Researcher: How can one small protein pair with a strand's polar backbone while covering the aromatic patches and partly charged helix beside it? That is the problem posed by this site on aminoglycoside 6'-N-acetyltransferase from Bacillaceae.

The target sequence is: MIYQTGPLSVRLLKRSDNLLLQKWLSDPAVLEFYEGRDRPFDLKSVNQKFFDRDDGVKRCLVEYEGAGIGYIQFYELDEETRELYGYSDFIGTVYGTDQFISETEYWNKGIGTLLVKAMADYLLHKKQAGNADYT

The starting 90-residue minibinder is: QPLLGFKNNPDQGFMQGVPILIDPDSGTYKIILPIDDDDEDEDELIELAEELLEDIVESLKKRNPGIKIIDPKVTKEKDNLVLEFKVVPQ

The predicted pose of the binder on its target:
């Protein structure tokens, strides 16, 4: 479990989530927002994109009342990416986050904004707790 | 660093490349929200970002009662809204 806030929860992916991801990435409504691809993902492509990787990215399933509705990932930016985005001079950690909501009945309900808030809260609290100096 | 390859569509919850900058030693925190280039929505997006920032700050204070939040603000920088604040011990 990464975090939970009310009915919304985020957990690390497990291999069996590949079927749900395949469902989402075969849905024309979801693929409409996917740049450079207009064909459904097969299970091999899902496994390669989301599971057969060793890159330090935390890949997570978004659940609403226990049902999978989307995906979020977070990772620390490497030095090359920090330079590309103009954060070379920032002292501290820079996280990247990426998300989508893929069960369309959950669109336009503010859940995307709630996910940004919840992820920011999680990462801020994790770094506060790791430094433990606020008294 | 892997991007998902989706377009940013916040109403549908599609957001990628959302940086979160955390420096506990200086107490500097930033959240960078990419925005669609739509001039008609800019003031509304700023209001939503200010509400989001207030919610984040309140959550952080509740979970860390020994902190004080200084200079919370939302700034537009090119194609981004920058939500920032400082954290100091109380």
């Amino acid at each position: 479990m990464i975090y939970q806030t009310g009915p919304l929860s985020v957990r690390l992916l497990k291999r069996s989530d590949n079927l749900l991801l395949q469902k989402w990435l075969s849905d024309p409504a979801v693929l409409e927002f996917y740049e450079g691809r207009d064909r459904p993902f097969d299970l091999k492509s899902v496994n390669q994109k989301f599971f057969d990787r060793d890159d330090g990215v935390k890949r997570c399933l978004v659940e609403y009342e226990g049902a999978g509705i989307g995906y979020i990932q977070f990772y620390e930016l490497d030095e090359e990416t920090r330079e590309l985005y103009g954060y070379s001079d920032f002292i501290g950690t820079v996280y990247g986050t990426d998300q989508f909501i893929s069960e369309t009945e959950y669109w336009n309900k503010g859940i995307g904004t709630l996910l940004v808030k919840a992820m920011a809260d999680y990462l801020l609290h994790k770094k506060q707790a790791g430094n433990a100096d606020y008294t | 660093q892997p991007l998902l390859g989706f377009k940013n569509n916040p109403d549908q919850g599609f957001m990628q490349g959302v940086p979160i900058l955390i420096d506990p030693d200086s107490g500097t925190y930033k959240i960078i929200l990419p925005i669609d280039d739509d001039d008609e929505d800019e003031d509304e997006l700023i209001e939503l970002a200010e509400e989001l920032l207030e919610d984040i700050v309140e959550s952080l204070k509740k979970r860390n009662p020994g902190i004080k939040i200084i200079d919370p603000k939302v700034t537009k920088e090119k194609d981004n809204l920058v939500l920032e604040f400082k954290v100091v011990p109380q």

Modeller: All structures and outcomes here are computed, not measured. Each variant makes swaps in the binder and is compared with the parent sequence, meaning the best design so far.

Researcher: Is valine in place of Ile22 predicted to be affinity-enhancing, affinity-reducing or neutral?

Modeller: Neutral. This strand residue keeps its backbone hydrogen bond to target Thr93 and its packing against Tyr95 and Lys127. The shorter side chain gives up target Leu123 and Leu124 at no evident cost. Neutral swaps are not carried forward.

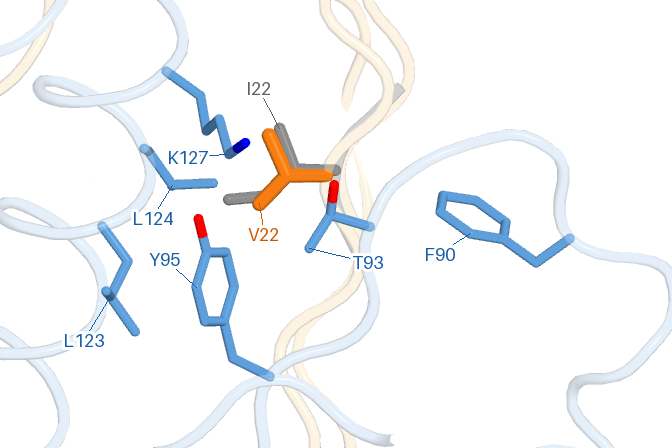
Valine in place of Ile22 near target Thr93, Tyr95 and Leu124, with the old side chain gray, the new one orange and target residues blue. Dashes in these pictures mark polar contacts in a single prediction; some don't hold up in repeat predictions, and the text doesn't count them.

Researcher: Your verdict on valine in place of Tyr29: tighter, looser or the same predicted binding?

Modeller: The same. Valine still meets target Leu124 from the binder's third strand. Tyrosine's hydrogen bond to target Gln128 disappears, so it seems dispensable.

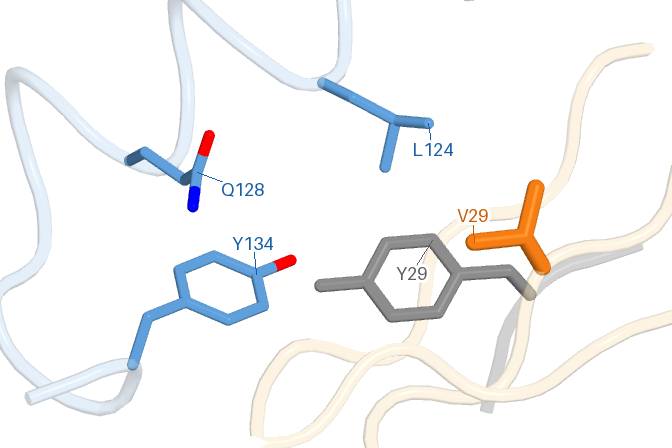
Valine in place of Tyr29, beside target Leu124 and Gln128.

Researcher: Take glutamate in place of Leu4, arginine in place of Gln16, alanine in place of Tyr29 and serine in place of Asp55. Do they weaken modelled binding?

Modeller: No, it looks unaffected. Loop position 4 leaves target Tyr71, Gln73, Asp98 and Phe100, but binder Leu3 picks up the first three, perhaps compensating. Arg16 and Ala29 only graze the target, while Ser55 stays against its Lys117.

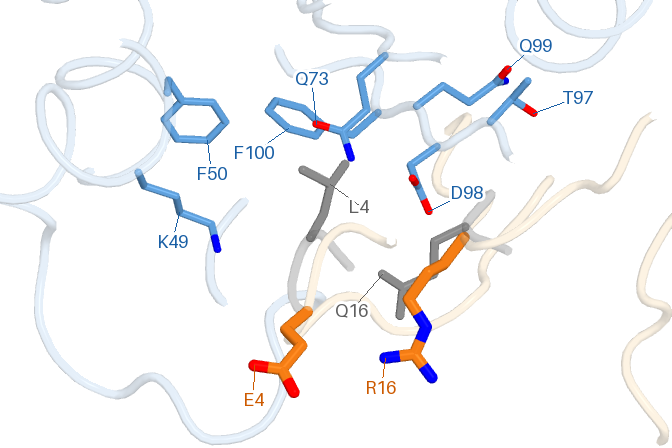
Glutamate in place of Leu4 and arginine in place of Gln16, near target Gln73, Asp98 and Phe100.

Researcher: Up, down or flat: predicted binding with tyrosine in place of Phe14, valine in place of Ile22, isoleucine in place of Asp55 and methionine in place of Ile67?

Modeller: Down, so the parent stays. Tyr14 gains a hydrogen bond to target Ile101's backbone but loses Val30. Ile55 still meets target Lys117, and Met67 reaches Gln128. Val22 alone is neutral. A hydroxyl may suit position 14's greasy surroundings poorly, though that swap isn't isolated.

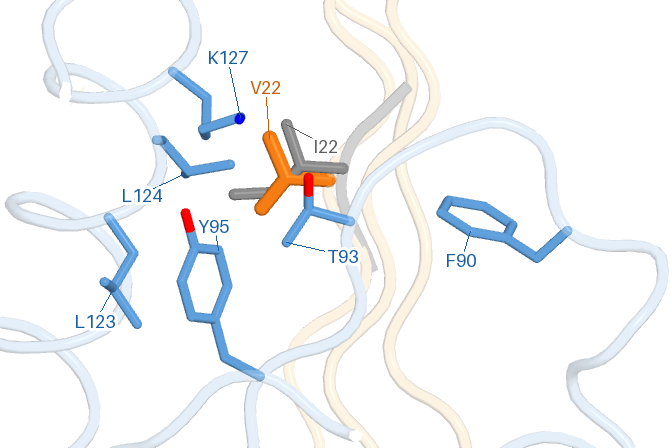
Valine in place of Ile22, near target Tyr95, Leu123 and Lys127.

Researcher: How would you classify tyrosine in place of Asn9?

Modeller: Neutral for predicted affinity. Either loop residue rests against target Phe33, and the ring finds no additional partner.

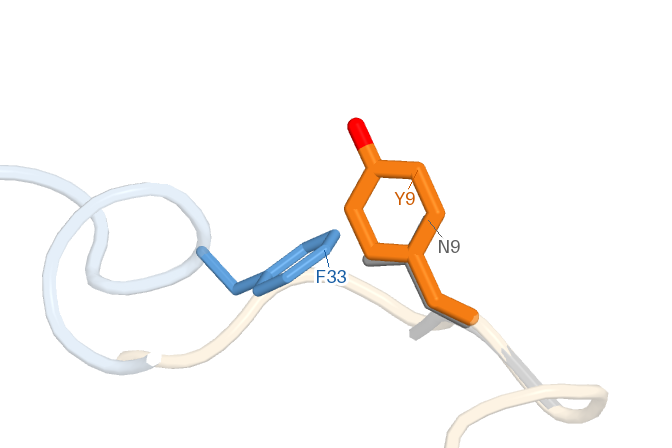
Tyrosine in place of Asn9, beside target Phe33.

Researcher: Tighter, looser or the same in the model with phenylalanine in place of Leu60?

Modeller: Tighter, and this becomes the parent sequence. Leucine on the binder's helix only brushes target Leu124 and Gln128, whereas phenylalanine settles against Leu124, plausibly filling a hydrophobic gap. Binder Asn64 also gains a hydrogen bond to target Gln128, while binder Gln1 loses contacts.

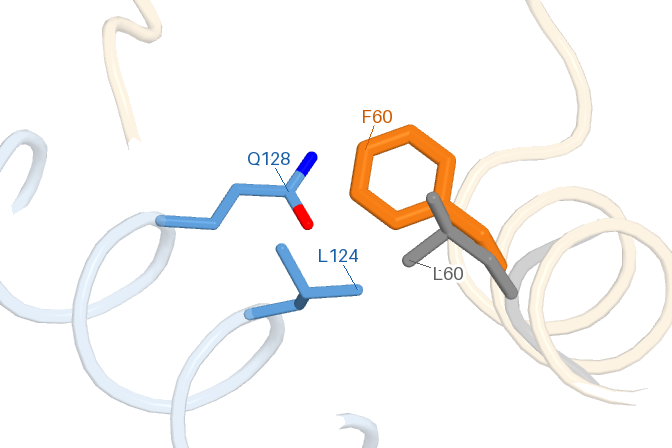
Phenylalanine in place of Leu60, near target Leu124 and Gln128.

Researcher: Does asparagine in place of Asp23 weaken predicted binding?

Modeller: No, it looks unaffected. This strand residue keeps target Phe90 and Gly92 and adds a hydrogen bond to Ile91's backbone. The negative charge appears unnecessary, and the extra bond brings no clear benefit.

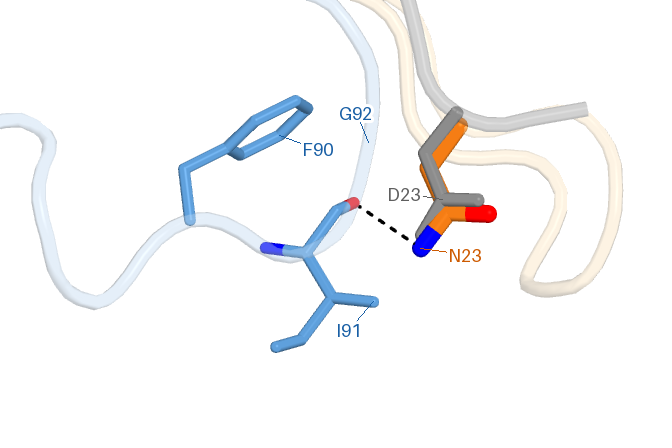
Asparagine in place of Asp23, beside target Phe90, Ile91 and Gly92.

Researcher: Which way does binding go with tryptophan in place of Phe6, alanine in place of Val18, serine in place of Ile20 and glutamate in place of Asp55?

Modeller: Far down in the prediction, and the binder shifts position. Ala18 and Ser20 lose their strand's backbone bonds to target Thr97 and Tyr95, and Ser20 loses packing against Ala120. Trp6 and Glu55 keep their partners. Smaller side chains may leave the strand poorly anchored, but no swap can be blamed individually.

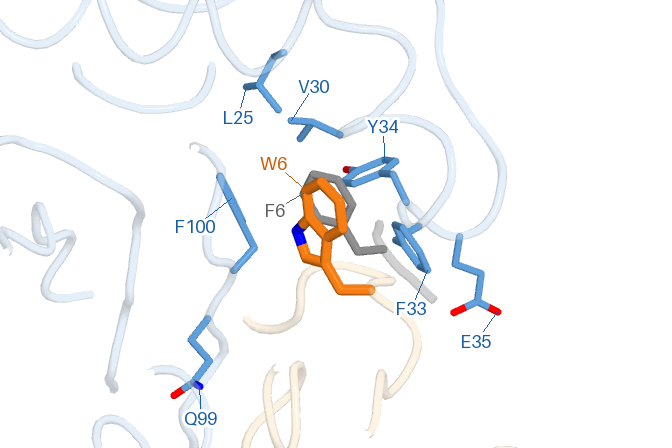
Tryptophan in place of Phe6, among target Leu25, Phe33, Tyr34 and Phe100.

Researcher: Is leucine in place of Phe6 expected to enhance affinity, reduce it or be neutral?

Modeller: Neutral. The smaller loop residue keeps target Tyr34 and Phe100 but loses Leu25, Val30 and Phe33. Partial hydrophobic coverage apparently suffices.

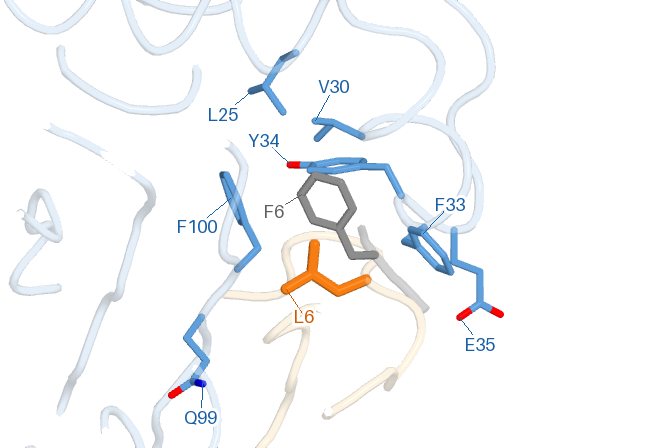
Leucine in place of Phe6, among target Val30, Tyr34 and Phe100.

Researcher: Your verdict on asparagine in place of Asp11?

Modeller: The same predicted binding. This loop position bonds to target Asn108 backbone to backbone, which either residue can do.

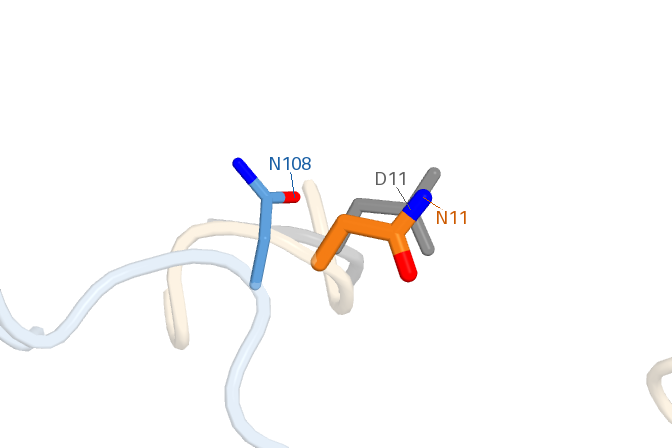
Asparagine in place of Asp11, beside target Asn108.

Researcher: Do methionine in place of Leu21 and glutamine in place of Phe85 weaken modelled binding?

Modeller: Yes, they do. Met21 retains target Tyr87, Phe90 and Val94, while strand position 85 loses a glancing contact with target Leu124. Those contacts explain little. Methionine's flexibility or poorer packing within the binder might contribute.

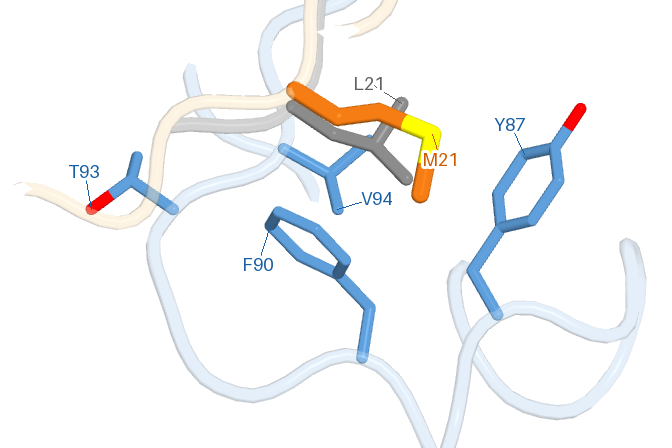
Methionine in place of Leu21, near target Tyr87, Phe90 and Val94.

Researcher: Up, down or flat after phenylalanine in place of Thr28?

Modeller: Predicted binding goes down. From the third strand, the ring lies against target Phe90, which threonine hardly reaches, but binder Asn64 loses its hydrogen bond to target Gln128. Added bulk may disturb the fit elsewhere.

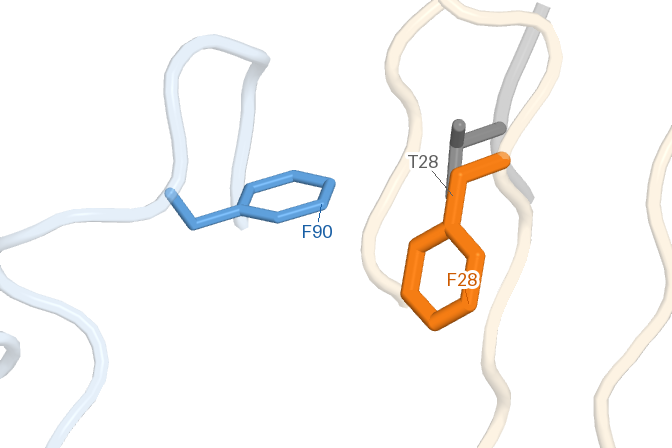
Phenylalanine in place of Thr28, beside target Phe90.

Researcher: Classify the variant with isoleucine in place of Val18 and glutamate in place of Asp23.

Modeller: Strongly affinity-reducing, as computed. Ile18 preserves the backbone bonds to target Thr97, and Glu23 keeps target Phe90 while exchanging Gly92 for Ile91. Each strand residue grows by just one carbon, and the contacts don't explain so large a drop.

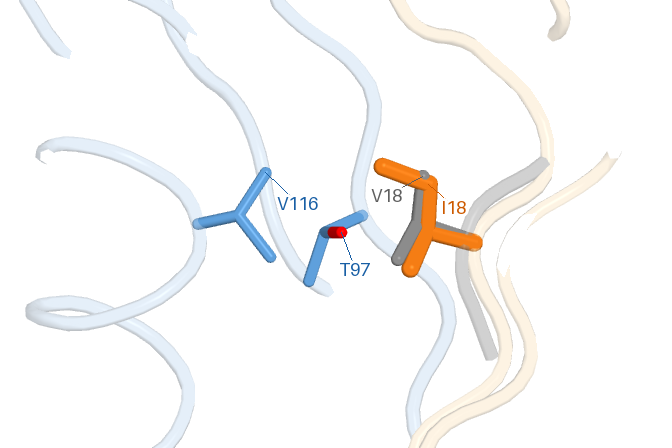
Isoleucine in place of Val18, near target Thr97 and Val116.

Researcher: Tighter, looser or the same with leucine in place of Pro10 and phenylalanine in place of Leu21?

Modeller: Predicted tighter, and both enter the parent sequence. Proline has no lasting target contact, whereas Leu10 reaches from its loop to Gly112 and Thr113 on the target helix. Phe21 keeps leucine's partners. The new packing could explain the gain, though the swaps aren't separated.

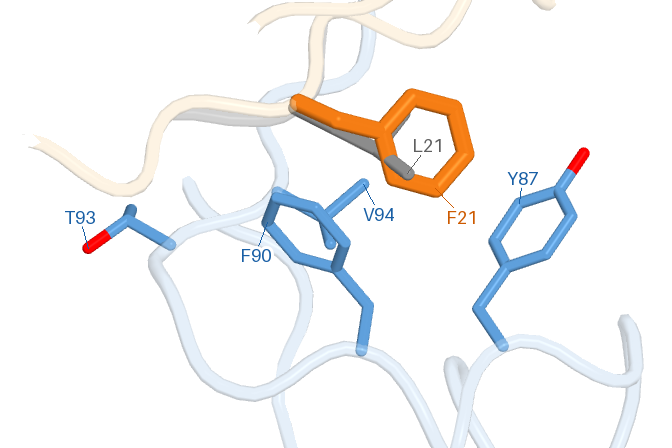
Phenylalanine in place of Leu21, near target Tyr87, Phe90 and Val94.

Researcher: Consider isoleucine in place of Leu4, tyrosine in place of Lys7, tyrosine in place of Phe14 and glutamate in place of Asp23. Is modelled binding weakened?

Modeller: Yes, greatly, and the binder sits differently. Ile4 loses steady contact, Tyr7 loses the backbone bond to target Phe33, and Tyr14 leaves target Val30 and Phe100. Glu23 gains a hydrogen bond to target Tyr87. Tyr14 and Glu23 each recur from unfavorable variants, making them suspects without proving either responsible.

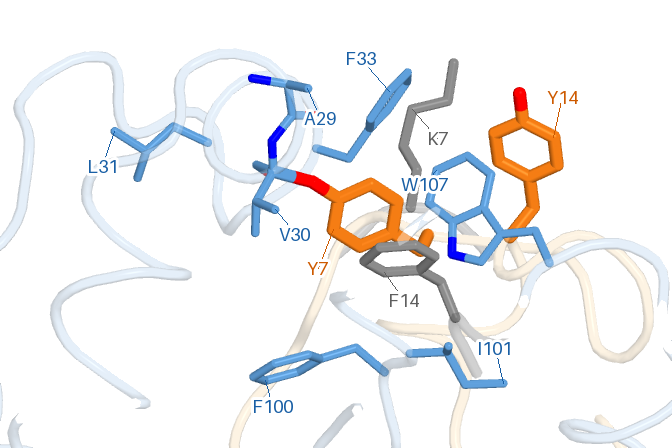
Tyrosines in place of Phe14 and Lys7, near target Val30, Phe33, Phe100 and Trp107.

Researcher: Up, down or flat with glutamine in place of Gly17, valine in place of Pro19, leucine in place of Phe21 and phenylalanine in place of Leu52?

Modeller: Predicted binding goes up, and all four are carried forward. Gln17 keeps its backbone bonds and adds a hydrogen bond to target Tyr85. On the helix, Phe52 covers target Val116 as well as Lys117. Val19 still meets target Tyr87 and may suit a strand better than proline, while Leu21 keeps the same partners. The credit belongs to the set.

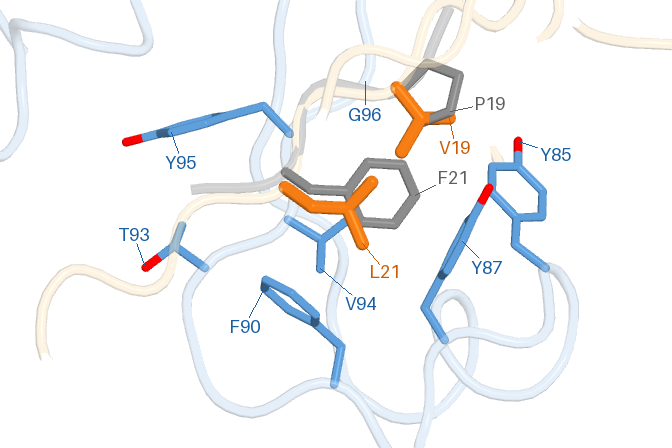
Leucine in place of Phe21 and valine in place of Pro19, near target Tyr85, Tyr87, Phe90 and Val94.

Researcher: How would you classify lysine in place of Ile31?

Modeller: Strongly affinity-reducing in the prediction, with no reliable placement of the binder, so its new contacts are unknown. The parent's strand isoleucine lightly touches target Ala120 and Leu124. Burying a charge there could disrupt the interface or the binder's own fold.

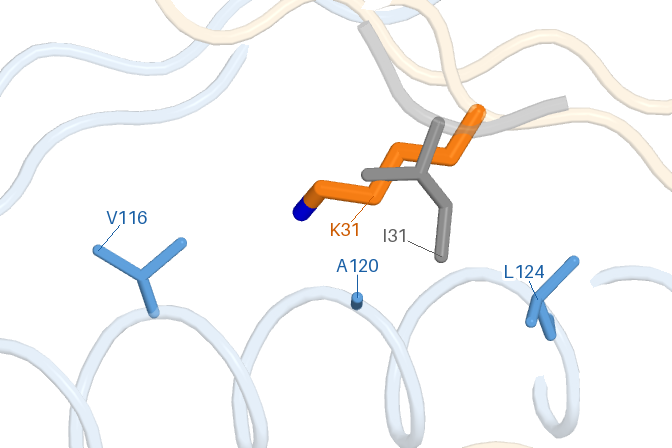
Lysine in place of Ile31, near target Val116, Ala120 and Leu124.

Researcher: Which design comes out best overall?

Modeller: The one carrying Leu10, Gln17, Val19, Phe52 and Phe60, with position 21 back to leucine. It is predicted to bind far better than the start, with a confidently modelled interface.

Its sequence is: QPLLGFKNNLDQGFMQQVVILIDPDSGTYKIILPIDDDDEDEDELIELAEEFLEDIVESFKKRNPGIKIIDPKVTKEKDNLVLEFKVVPQ

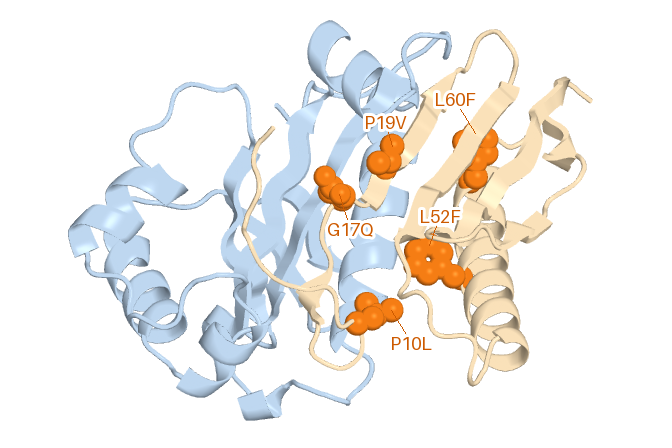
The whole final complex, with the target pale blue, the binder pale orange and side chains that differ from the start as orange spheres.

Researcher: What does this target want from a binder?

Modeller: The predictions favor backbone pairing from binder Gly13 through Ile22 along target Ile101 through Thr93, supported by hydrophobic Val18, Ile20 and Leu21. Binder Phe6 and Phe14 cover the aromatic patch around target Phe33 and Phe100, although leucine serves at position 6. Position 23 accepts aspartate or asparagine.

Facing the target helix, they favor phenylalanine at binder position 60, the only gain isolated to one swap. Leu10, Val19, Phe52 and hydrogen-bonding Gln17 are favored within combinations. Neither Leu10 nor Phe60 keeps a steady target contact in the final model, so their roles may be indirect.

The predictions argue against lysine at binder position 31 and phenylalanine at 28. Less certainly, because these swaps come in groups, they disfavor shrinking positions 18 and 20, tyrosine at 14, glutamate at 23, and methionine at 21 paired with glutamine at 85.